# Interface mutations in a minibinder against a Hymenobacter CHRD domain-containing protein

The target was a CHRD domain-containing protein from Hymenobacter.

Target sequence: MKKAYLYLALSAATLFTACSKDDETTAPAATTTETTATINGAQQTPANNSTATGTFTGTYNSGTKQLAYTVTYQGITATAGHIHLGGPGVAGGVAVPFDKLASPITGTVTLTADQADKLLTNGLYVNIHSAAYPQGEIRGDIRKK

Starting binder sequence: SVYMSEEELREVEYRIIKILSRKVKRLEEEEKRKGSLSPEERRALEIYREALAKLIKAYAWFF

Computed backbone of the complex, before any changes:
Amino acid sequence: MKKAYLYLALSAATLFTACSKDDETTAPAATTTETTATINGAQQTPANNSTATGTFTGTYNSGTKQLAYTVTYQGITATAGHIHLGGPGVAGGVAVPFDKLASPITGTVTLTADQADKLLTNGLYVNIHSAAYPQGEIRGDIRKK
Amino acid sequence: SVYMSEEELREVEYRIIKILSRKVKRLEEEEKRKGSLSPEERRALEIYREALAKLIKAYAWFF
């Protein structure tokens, strides 16, 4: 039986290789992290008295680096919207542009390592812009749930 | 000078956005008051709306 000799020849080498790498090369298990923001004028830079409101929710998978998100908002005529780099009180550049602005805004994006780190360390925000507030009318600083 | 700082460029863009926003708002208010716009006023409103939307989209990238 030709297949039986092949299995016997490989068994000893597999055991030595497996033992030597289990503790040092094991990647952490993938996790999911729930993230959220309330979106309002009070979080804007500078803060404003807009009555518009919104909500961000996002599920991040560390194995795929994918963020699946939903943004809802009301009381604003949106002219642009994005997820930006920046912590509370800081304005920064675009991380994730929103292609369609009608609420609800949904999408899935693969984050860079820096963007993923920022997501998990309060370093990203949602911004919804309008003609009245071209720098942004309502802002939501994203945090872990 | 021949070159403007990024901050000076954004300030100019913001001022243009505000000018266009006022022009759009005035025409929209006039249409509500009169019930219509002249063909020339309609063309101007459409041009201002398109220019405003494009300029805000570019400007918003930084904020």
């Amino acid at each position: 039986m030709k297949k039986a000799y092949l299995y016997l020849a490989l068994s000893a080498a597999t055991l030595f290789t497996a033992c030597s790498k289990d503790d040092e090369t094991t990647a952490p298990a993938a996790t999911t992290t729930e993230t959220t923001a309330t979106i309002n004028g009070a979080q804007q830079t500078p803060a404003n008295n807009s009555t518009a409101t919104g909500t961000f929710t996002g599920t991040y998978n560390s194995g795929t680096k994918q963020l699946a998100y939903t943004v809802t908002y009301q009381g604003i005529t949106a002219t642009a919207g994005h997820i930006h780099l920046g912590g509370p009180g800081v304005a920064g550049g675009v991380a994730v542009p929103f292609d369609k602005l009608a609420s609800p805004i949904t999408g899935t994006v693969t984050l860079t390592a820096d963007q993923a780190d920022k997501l998990l360390t309060n370093g990203l925000y949602v911004n919804i812009h309008s003609a009245a507030y071209p720098q942004g009318e309502i802002r939501g600083d994203i945090r872990k749930k | 000078s021949v070159y403007m700082s990024e901050e000076e460029l954004r300030e100019v863009e913001y001022r243009i956005i505000k000018i266009l926003s006022r022009k759009v708002k005035r025409l929209e208010e006039e249409e509500k008051r009169k019930g219509s716009l002249s063909p020339e006023e309609r063309r101007a409103l459409e041009i201002y709306r398109e220019a405003l939307a494009k300029l805000i989209k570019a400007y918003a990238w930084f904020f």

All structures and outcomes reported here were computational predictions, not experimental measurements.

## Trial 1: S21->W and Y59->L

Mutating the binder with S21->W and Y59->L gave essentially no change in predicted binding from the starting design, which remained the template (the best design so far). In helix 1, S21 had only grazed target A131, whereas the larger tryptophan lay against A131 and A132. In helix 2, leucine kept the contact of Y59 with target P134 but lost its packing and hydrogen bond with Q135. Elsewhere, binder Y14 gained contact with target Q135, and the backbone of binder A60 formed a hydrogen bond to target H84. Gains and losses may have cancelled.

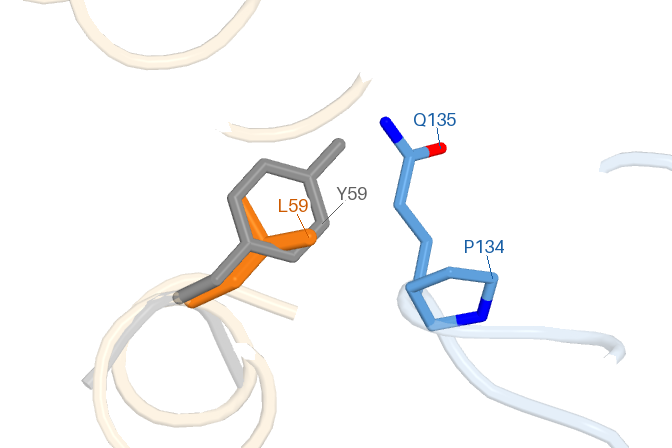
Y59->L beside target P134 and Q135, with the old side chain in gray, the new one in orange and target residues in blue. Dashes in these pictures mark polar contacts in a single prediction; some don't hold up in repeat predictions, and the text doesn't count them.

## Trial 2: Y59->E and F63->M

Y59->E with F63->M was predicted to be highly unfavorable for binding. In the template, Y59 engaged target P134 and Q135, while the C-terminal F63 rested against Q135 and hydrogen-bonded through its backbone to target Y125 and N127. The variant could not be placed reliably on the target. Replacing both rings with flexible side chains, one of them charged, may have removed too much packing surface.

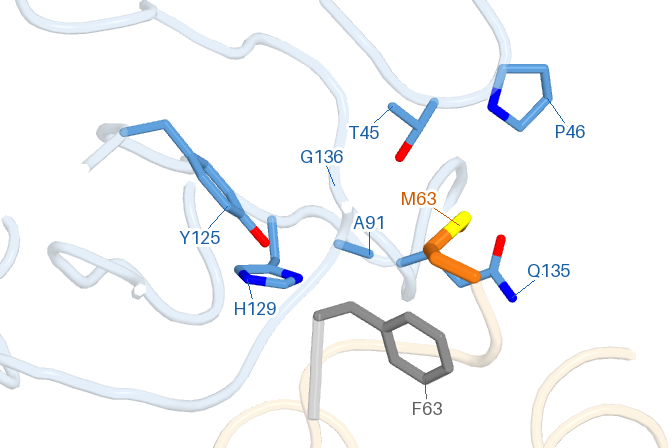
F63->M, overlaid on the template's pose, near target Y125, H129 and Q135.

## Trial 3: S21->D and A60->Q

The binder with S21->D and A60->Q was expected to bind far less avidly than the template. S21 had been at the edge of target A131, and A60 in helix 2 had sat directly against target H129. No dependable binding mode emerged. Glutamine may have been too large for the alanine's space, although the added charge at position 21 could also have contributed.

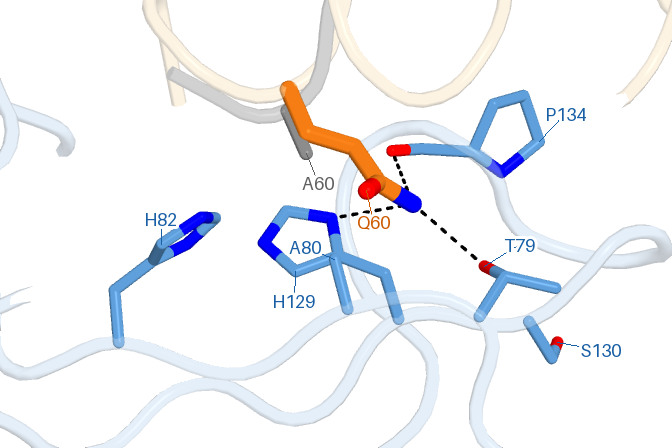
A60->Q with target T79, A80, H82 and H129.

## Trial 4: Y14->F and K18->M

Y14->F and K18->M, both in helix 1, produced a predicted regression from the template. Y14 had leaned on target P134, and K18 had donated a hydrogen bond to the backbone of target A132. The mutations removed a hydroxyl and an amino group, making this face of the helix more hydrophobic. The variant's placement was too uncertain to show which change mattered.

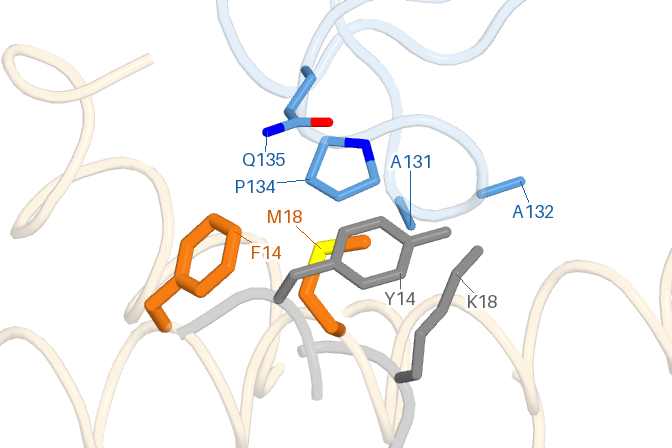
K18->M and Y14->F beside target A131, A132, P134 and Q135.

## Trial 5: K18->E and S21->Q

K18->E with S21->Q was favorable for predicted binding, and the variant became the template. E18 gave up the lysine's hydrogen bond to target A132 and made no lasting contact, while Q21 formed a hydrogen bond to the backbone of target A131, a residue that serine had only brushed. Binder I56 also lost contact with target T79.

The longer reach of glutamine plausibly gave helix 1 a better attachment to this target loop, though neither mutation was tested alone. The bond from K18 was evidently dispensable in this setting.

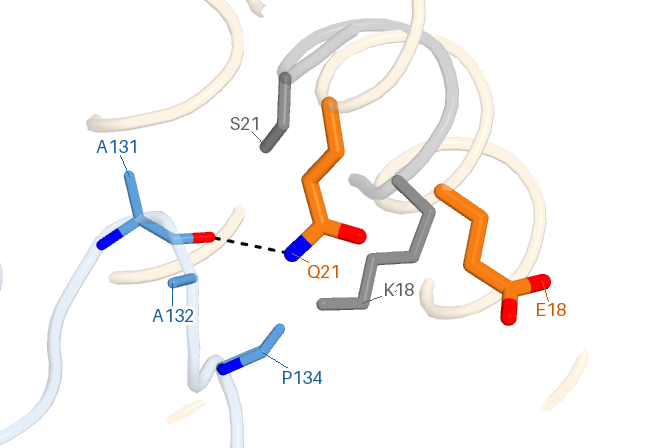
S21->Q and K18->E beside target A131, A132 and P134.

## Trial 6: W61->Q and F63->H

With W61->Q and F63->H, the binder was predicted to bind much less avidly than the template. W61 in helix 2 had covered target V94 and P97, whereas glutamine only skimmed H82, H84 and the G92 to V94 loop segment. Binder H63 retained the backbone hydrogen bonds to target Y125 and N127 and the contact with Q135. Both replacements were smaller and more polar, but the contacts did not establish which caused the decline.

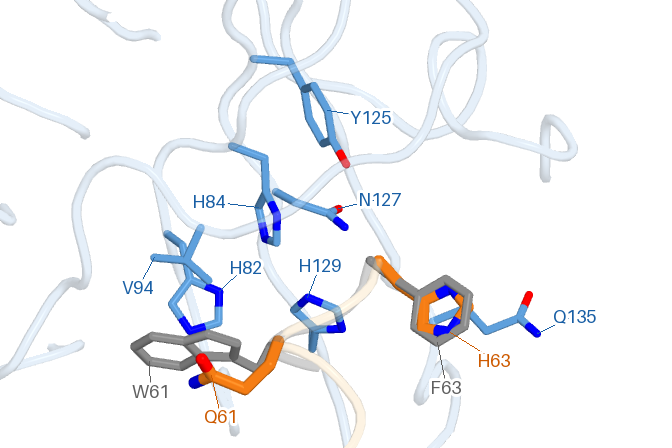
F63->H and W61->Q with target H82, H84, V94, Y125, N127 and Q135.

## Trial 7: Y14->F and F63->Y

Y14->F and F63->Y brought no appreciable predicted change from the template and were not retained. F14 met target P134 as tyrosine had, and Y63 preserved the interactions with target Y125, N127 and Q135. Each position kept a six-membered aromatic ring, which suggested that a hydroxyl mattered little at either.

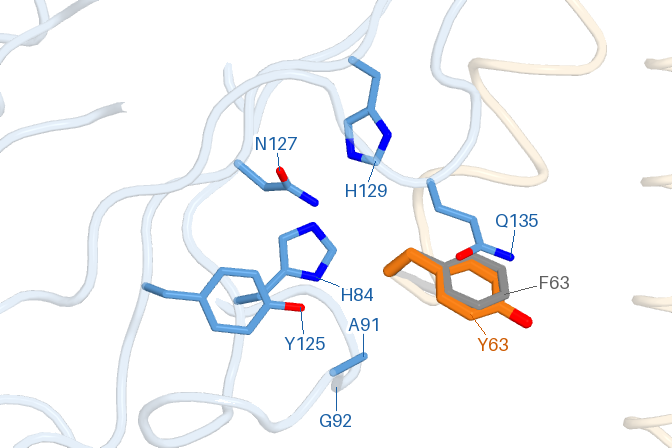
F63->Y among target H84, Y125, N127, H129 and Q135.

## Trial 8: W61->I and F63->N

The combination of W61->I and F63->N was computed to be unfavorable for binding. Isoleucine still touched target V94 but no longer reached P97. N63 kept the backbone hydrogen bond to target N127 and the contact with Q135, but lost the bond to Y125. A large ring at position 63 may help to seat the binder's terminal backbone, although the smaller side chain at 61 could have shared responsibility.

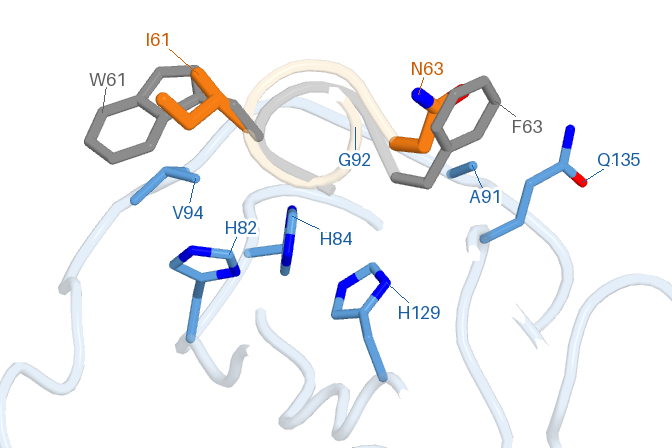
F63->N and W61->I with target H82, H84, V94, H129 and Q135.

## Trial 9: Y14->L and A60->N

The binder carrying Y14->L and A60->N was expected to hold the target far less tightly than the template did. Y14 had contacted target P134 and A60 had contacted target H129, but the variant had no trustworthy pose for comparison. As in trial 3, a larger polar residue at position 60 accompanied a steep decline, consistent with limited room against the histidine.

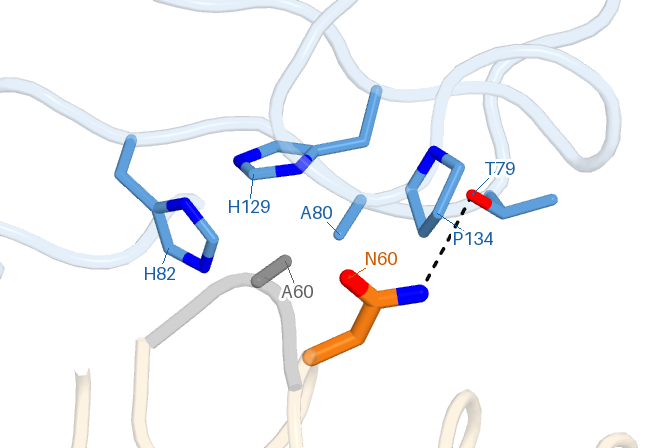
A60->N near target T79, A80, H82 and H129.

## Trial 10: I17->L and F63->P

I17->L and F63->P caused a large predicted regression from the template, with no well-defined complex. I17 in helix 1 had rested on target P134, and leucine changed its branching while remaining hydrophobic. Proline was the more drastic substitution, since it removed the aromatic ring and constrained the backbone that had bonded to target Y125 and N127. It was the likelier cause, though this was not isolated.

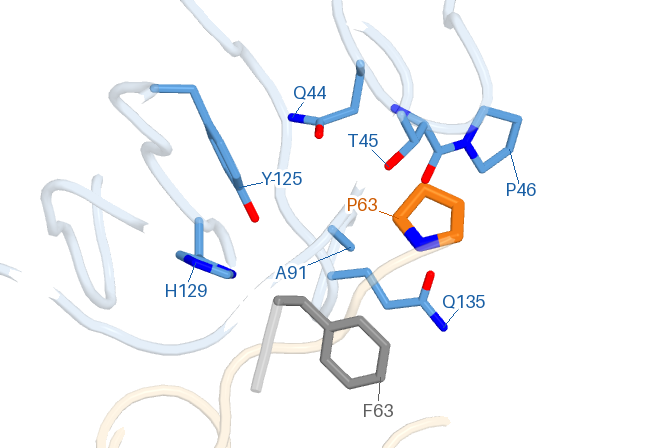
F63->P, superimposed on the template's pose, near target P46, Y125, H129 and Q135.

## Trial 11: Y14->E and W61->R

Y14->E with W61->R was predicted to favor binding, and both mutations joined E18 and Q21 in a new template. E14 lost the tyrosine's contact with target P134 and only grazed Q135. R61 exchanged the tryptophan's packing against target V94 and P97 for glancing contacts with H82, H84 and G92 to V94.

The contacts did not explain the gain, but aromatic residues were evidently not required at these positions. Q61 had made the same light contacts in trial 6, so lost tryptophan packing alone was unlikely to account for that earlier decline.

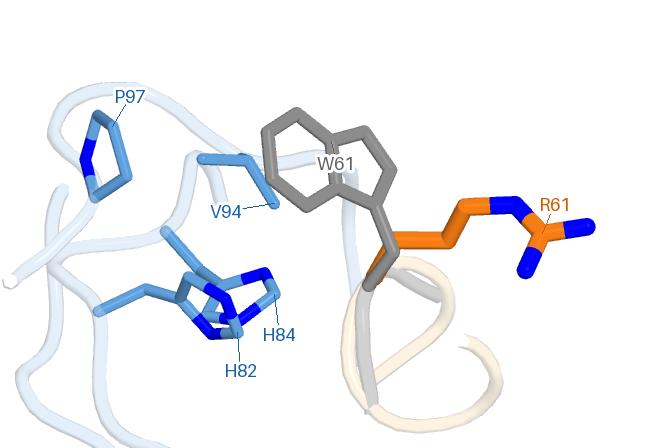
W61->R beside target H82, H84, V94 and P97.

## Trial 12: K57->T and R61->V

After K57->T and R61->V, the binder was predicted to bind far less avidly than the new template, and its position on the target was uncertain. Both original residues had made only marginal contacts, K57 with target T79 and A80, and R61 around H82, H84 and V94. Threonine and valine are beta-branched and may have destabilized helix 2. The loss of positive charge was another possible cause.

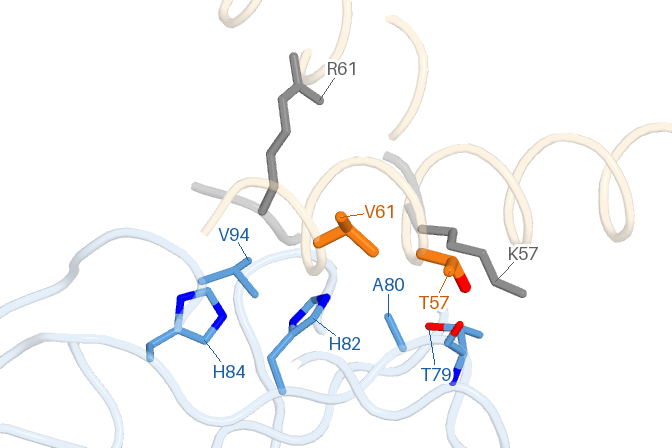
R61->V and K57->T, overlaid on the template's pose, with target T79, A80, H82, H84 and V94.

## Trial 13: L52->Y and I56->Y

L52->Y and I56->Y led to a steep regression in modelled binding. In helix 2 of the template, L52 just reached target A131, while I56 fitted against A131 and P134. The variant yielded no reliable arrangement. The bulky tyrosines may have crowded the target loop where smaller aliphatic side chains had fitted.

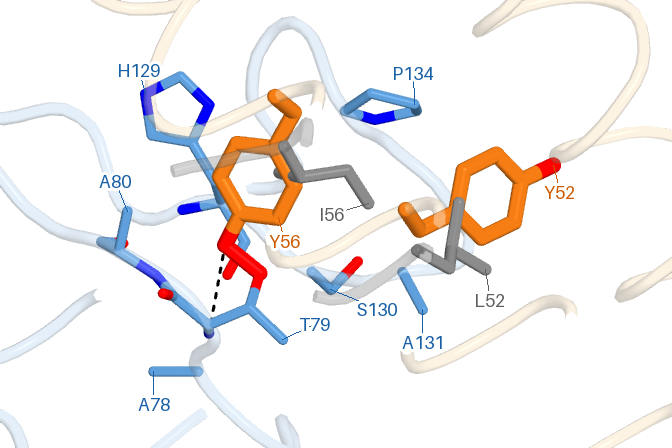
I56->Y and L52->Y near target T79, H129, A131 and P134.

## Trial 14: Q21->Y and F63->M

Q21->Y with F63->M was strongly unfavorable for predicted binding and left the binding mode unresolved. Tyrosine replaced a glutamine that had bonded to the backbone of target A131 and, in this template, also lay against P134. Methionine replaced the ring beside target Q135. F63->M had also accompanied the large decline in trial 2, but each time another interface residue changed with it.

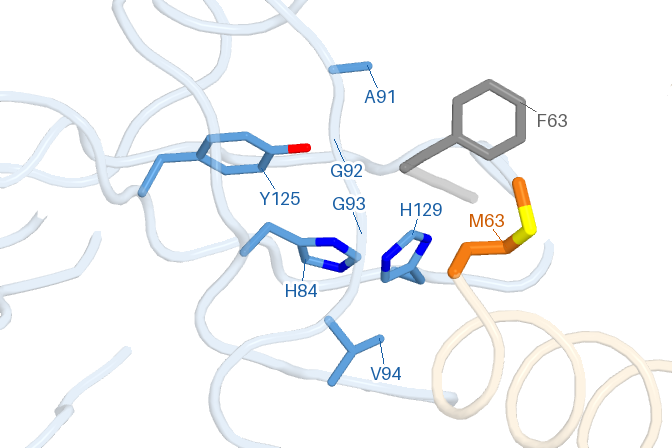
F63->M, laid onto the template's pose, among target H84, A91, V94, Y125 and H129.

## Trial 15: Y59->Q and F63->Q

The binder with Y59->Q and F63->Q was expected to bind much more weakly than the template and could not be positioned with confidence. Y59 had packed against target P134 and Q135, hydrogen-bonding to the latter, and F63 had also met Q135. Glutamine can form hydrogen bonds, but it probably could not replace the broad faces of the rings.

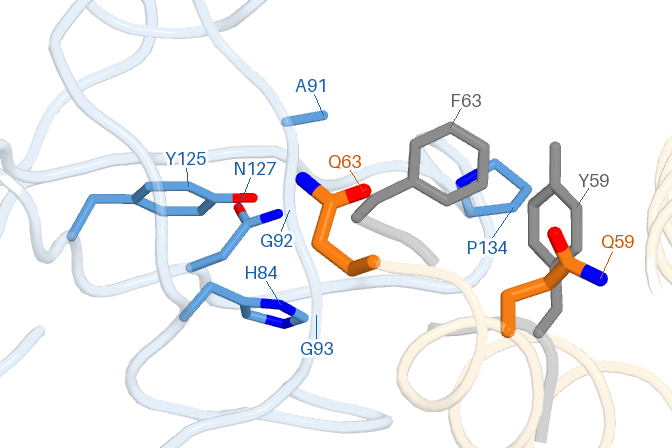
F63->Q and Y59->Q, overlaid on the template's pose, with target H84, Y125, N127 and P134.

## Trial 16: Y59->Q and F63->N

Y59->Q and F63->N gave a large computed regression from the template, with no credible pose. N63 had kept some of the terminal contacts in trial 8, when Y59 was present. The backgrounds differed, but the comparison suggested that the hold of Y59 on target P134 and Q135 helped to keep the binder in place when its terminus was weakened.

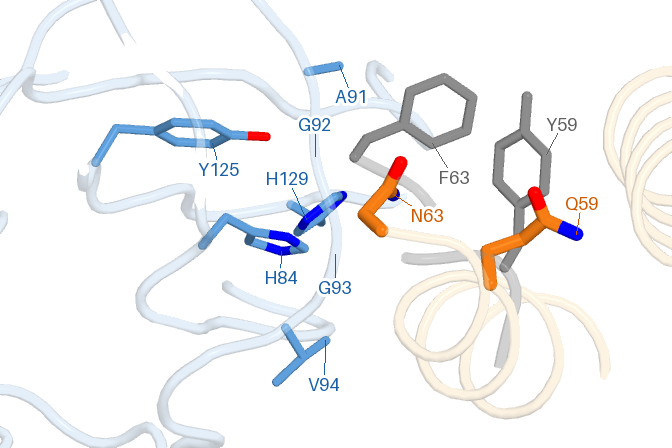
F63->N and Y59->Q, superimposed on the template's pose, near target H84, V94, Y125 and H129.

## Trial 17: Q21->I and Y59->S

Q21->I with Y59->S was predicted to be very unfavorable for binding. Isoleucine could not reproduce the glutamine's side-chain hydrogen bond to target A131, and serine offered little of the surface that tyrosine had presented to target P134 and Q135. The variant lacked a dependable pose despite retaining F63, suggesting that the terminus could not compensate for weakening both helices' contacts with this loop.

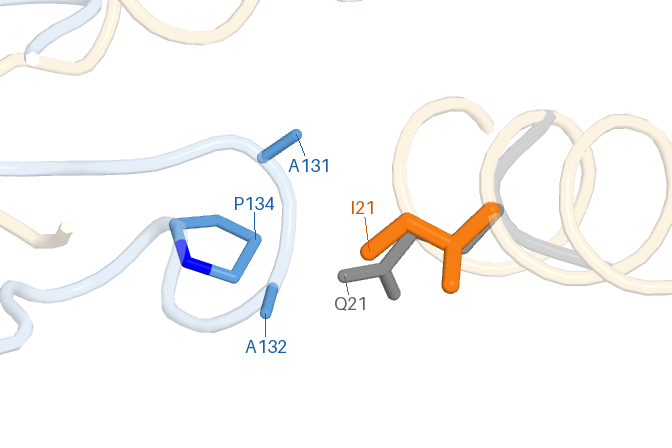
Q21->I, laid onto the template's pose, beside target A131, A132 and P134.

## Trial 18: Q21->M and K57->R

The binder with Q21->M and K57->R was expected to bind about as avidly as the template, which was kept. M21 lost the hydrogen bond to target A131 but lay along A132 and P134. R57 settled against target T79, which lysine had only brushed. The bond from position 21 was therefore not essential, perhaps because added packing at one or both positions made up for it.

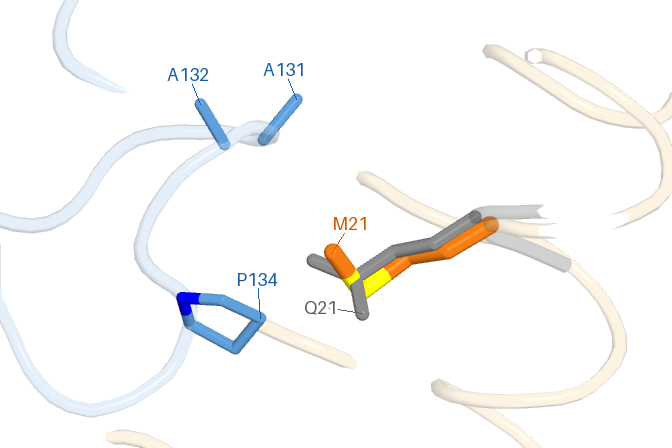
Q21->M beside target A131, A132 and P134.

## Trial 19: Y59->L and F63->H

Y59->L and F63->H resulted in a large predicted regression from the template, and the variant's placement was unreliable. Leucine lacked the hydroxyl with which Y59 could bond to target Q135, and histidine put a smaller, more polar ring at the terminus. Y59->L had been tolerated in trial 1, alongside W21 and F63, whereas F63->H had accompanied a large decline in trial 6. This pointed tentatively to the histidine or to the combination.

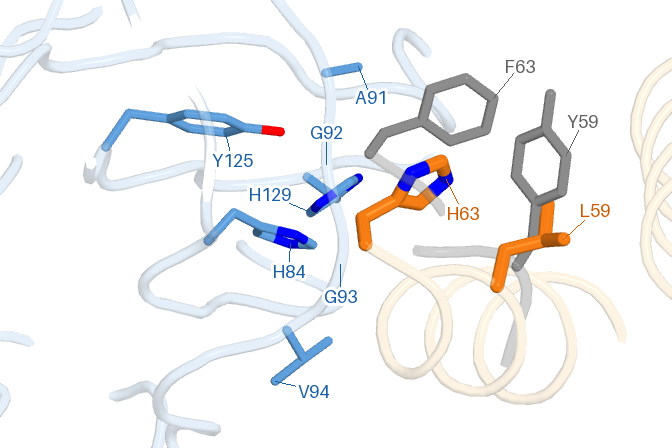
F63->H and Y59->L, overlaid on the template's pose, near target H84, V94, Y125 and H129.

## Final design and target preferences

The best design was the template from trial 11, carrying Y14->E, K18->E, S21->Q and W61->R. Its predicted binding was far better than that of the starting design, and its interface was modelled with confidence.

Final binder sequence: SVYMSEEELREVEERIIEILQRKVKRLEEEEKRKGSLSPEERRALEIYREALAKLIKAYARFF

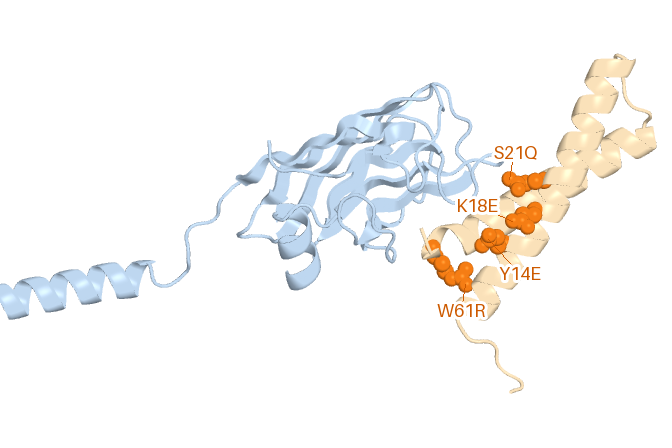
The final complex, with the target in pale blue, the binder in pale orange and side chains that differ from the start as orange spheres.

The predictions favored a binder that enclosed target P134 with I17, Q21, I56 and Y59. Aliphatic side chains suited binder positions 17 and 56, although few alternatives were tried. Position 21 was well served by glutamine, which reached the backbone of target A131, and methionine was comparable when paired with R57. Tyrosine at 59 supplied both packing and a hydrogen bond to target Q135. Against the target's strands, the predictions favored a small residue at binder position 60, facing target H129, and phenylalanine or tyrosine at 63, with its backbone bonded to target Y125 and N127.

Binder positions 14, 18 and 61 accepted charged residues that made little contact. The predictions disfavored variants with non-aromatic polar residues at 59, larger amides at 60, tyrosines at both 52 and 56, beta-branched residues at both 57 and 61, or any tested replacement for F63 other than tyrosine. Because every trial paired mutations, these preferences for individual positions remained inferences.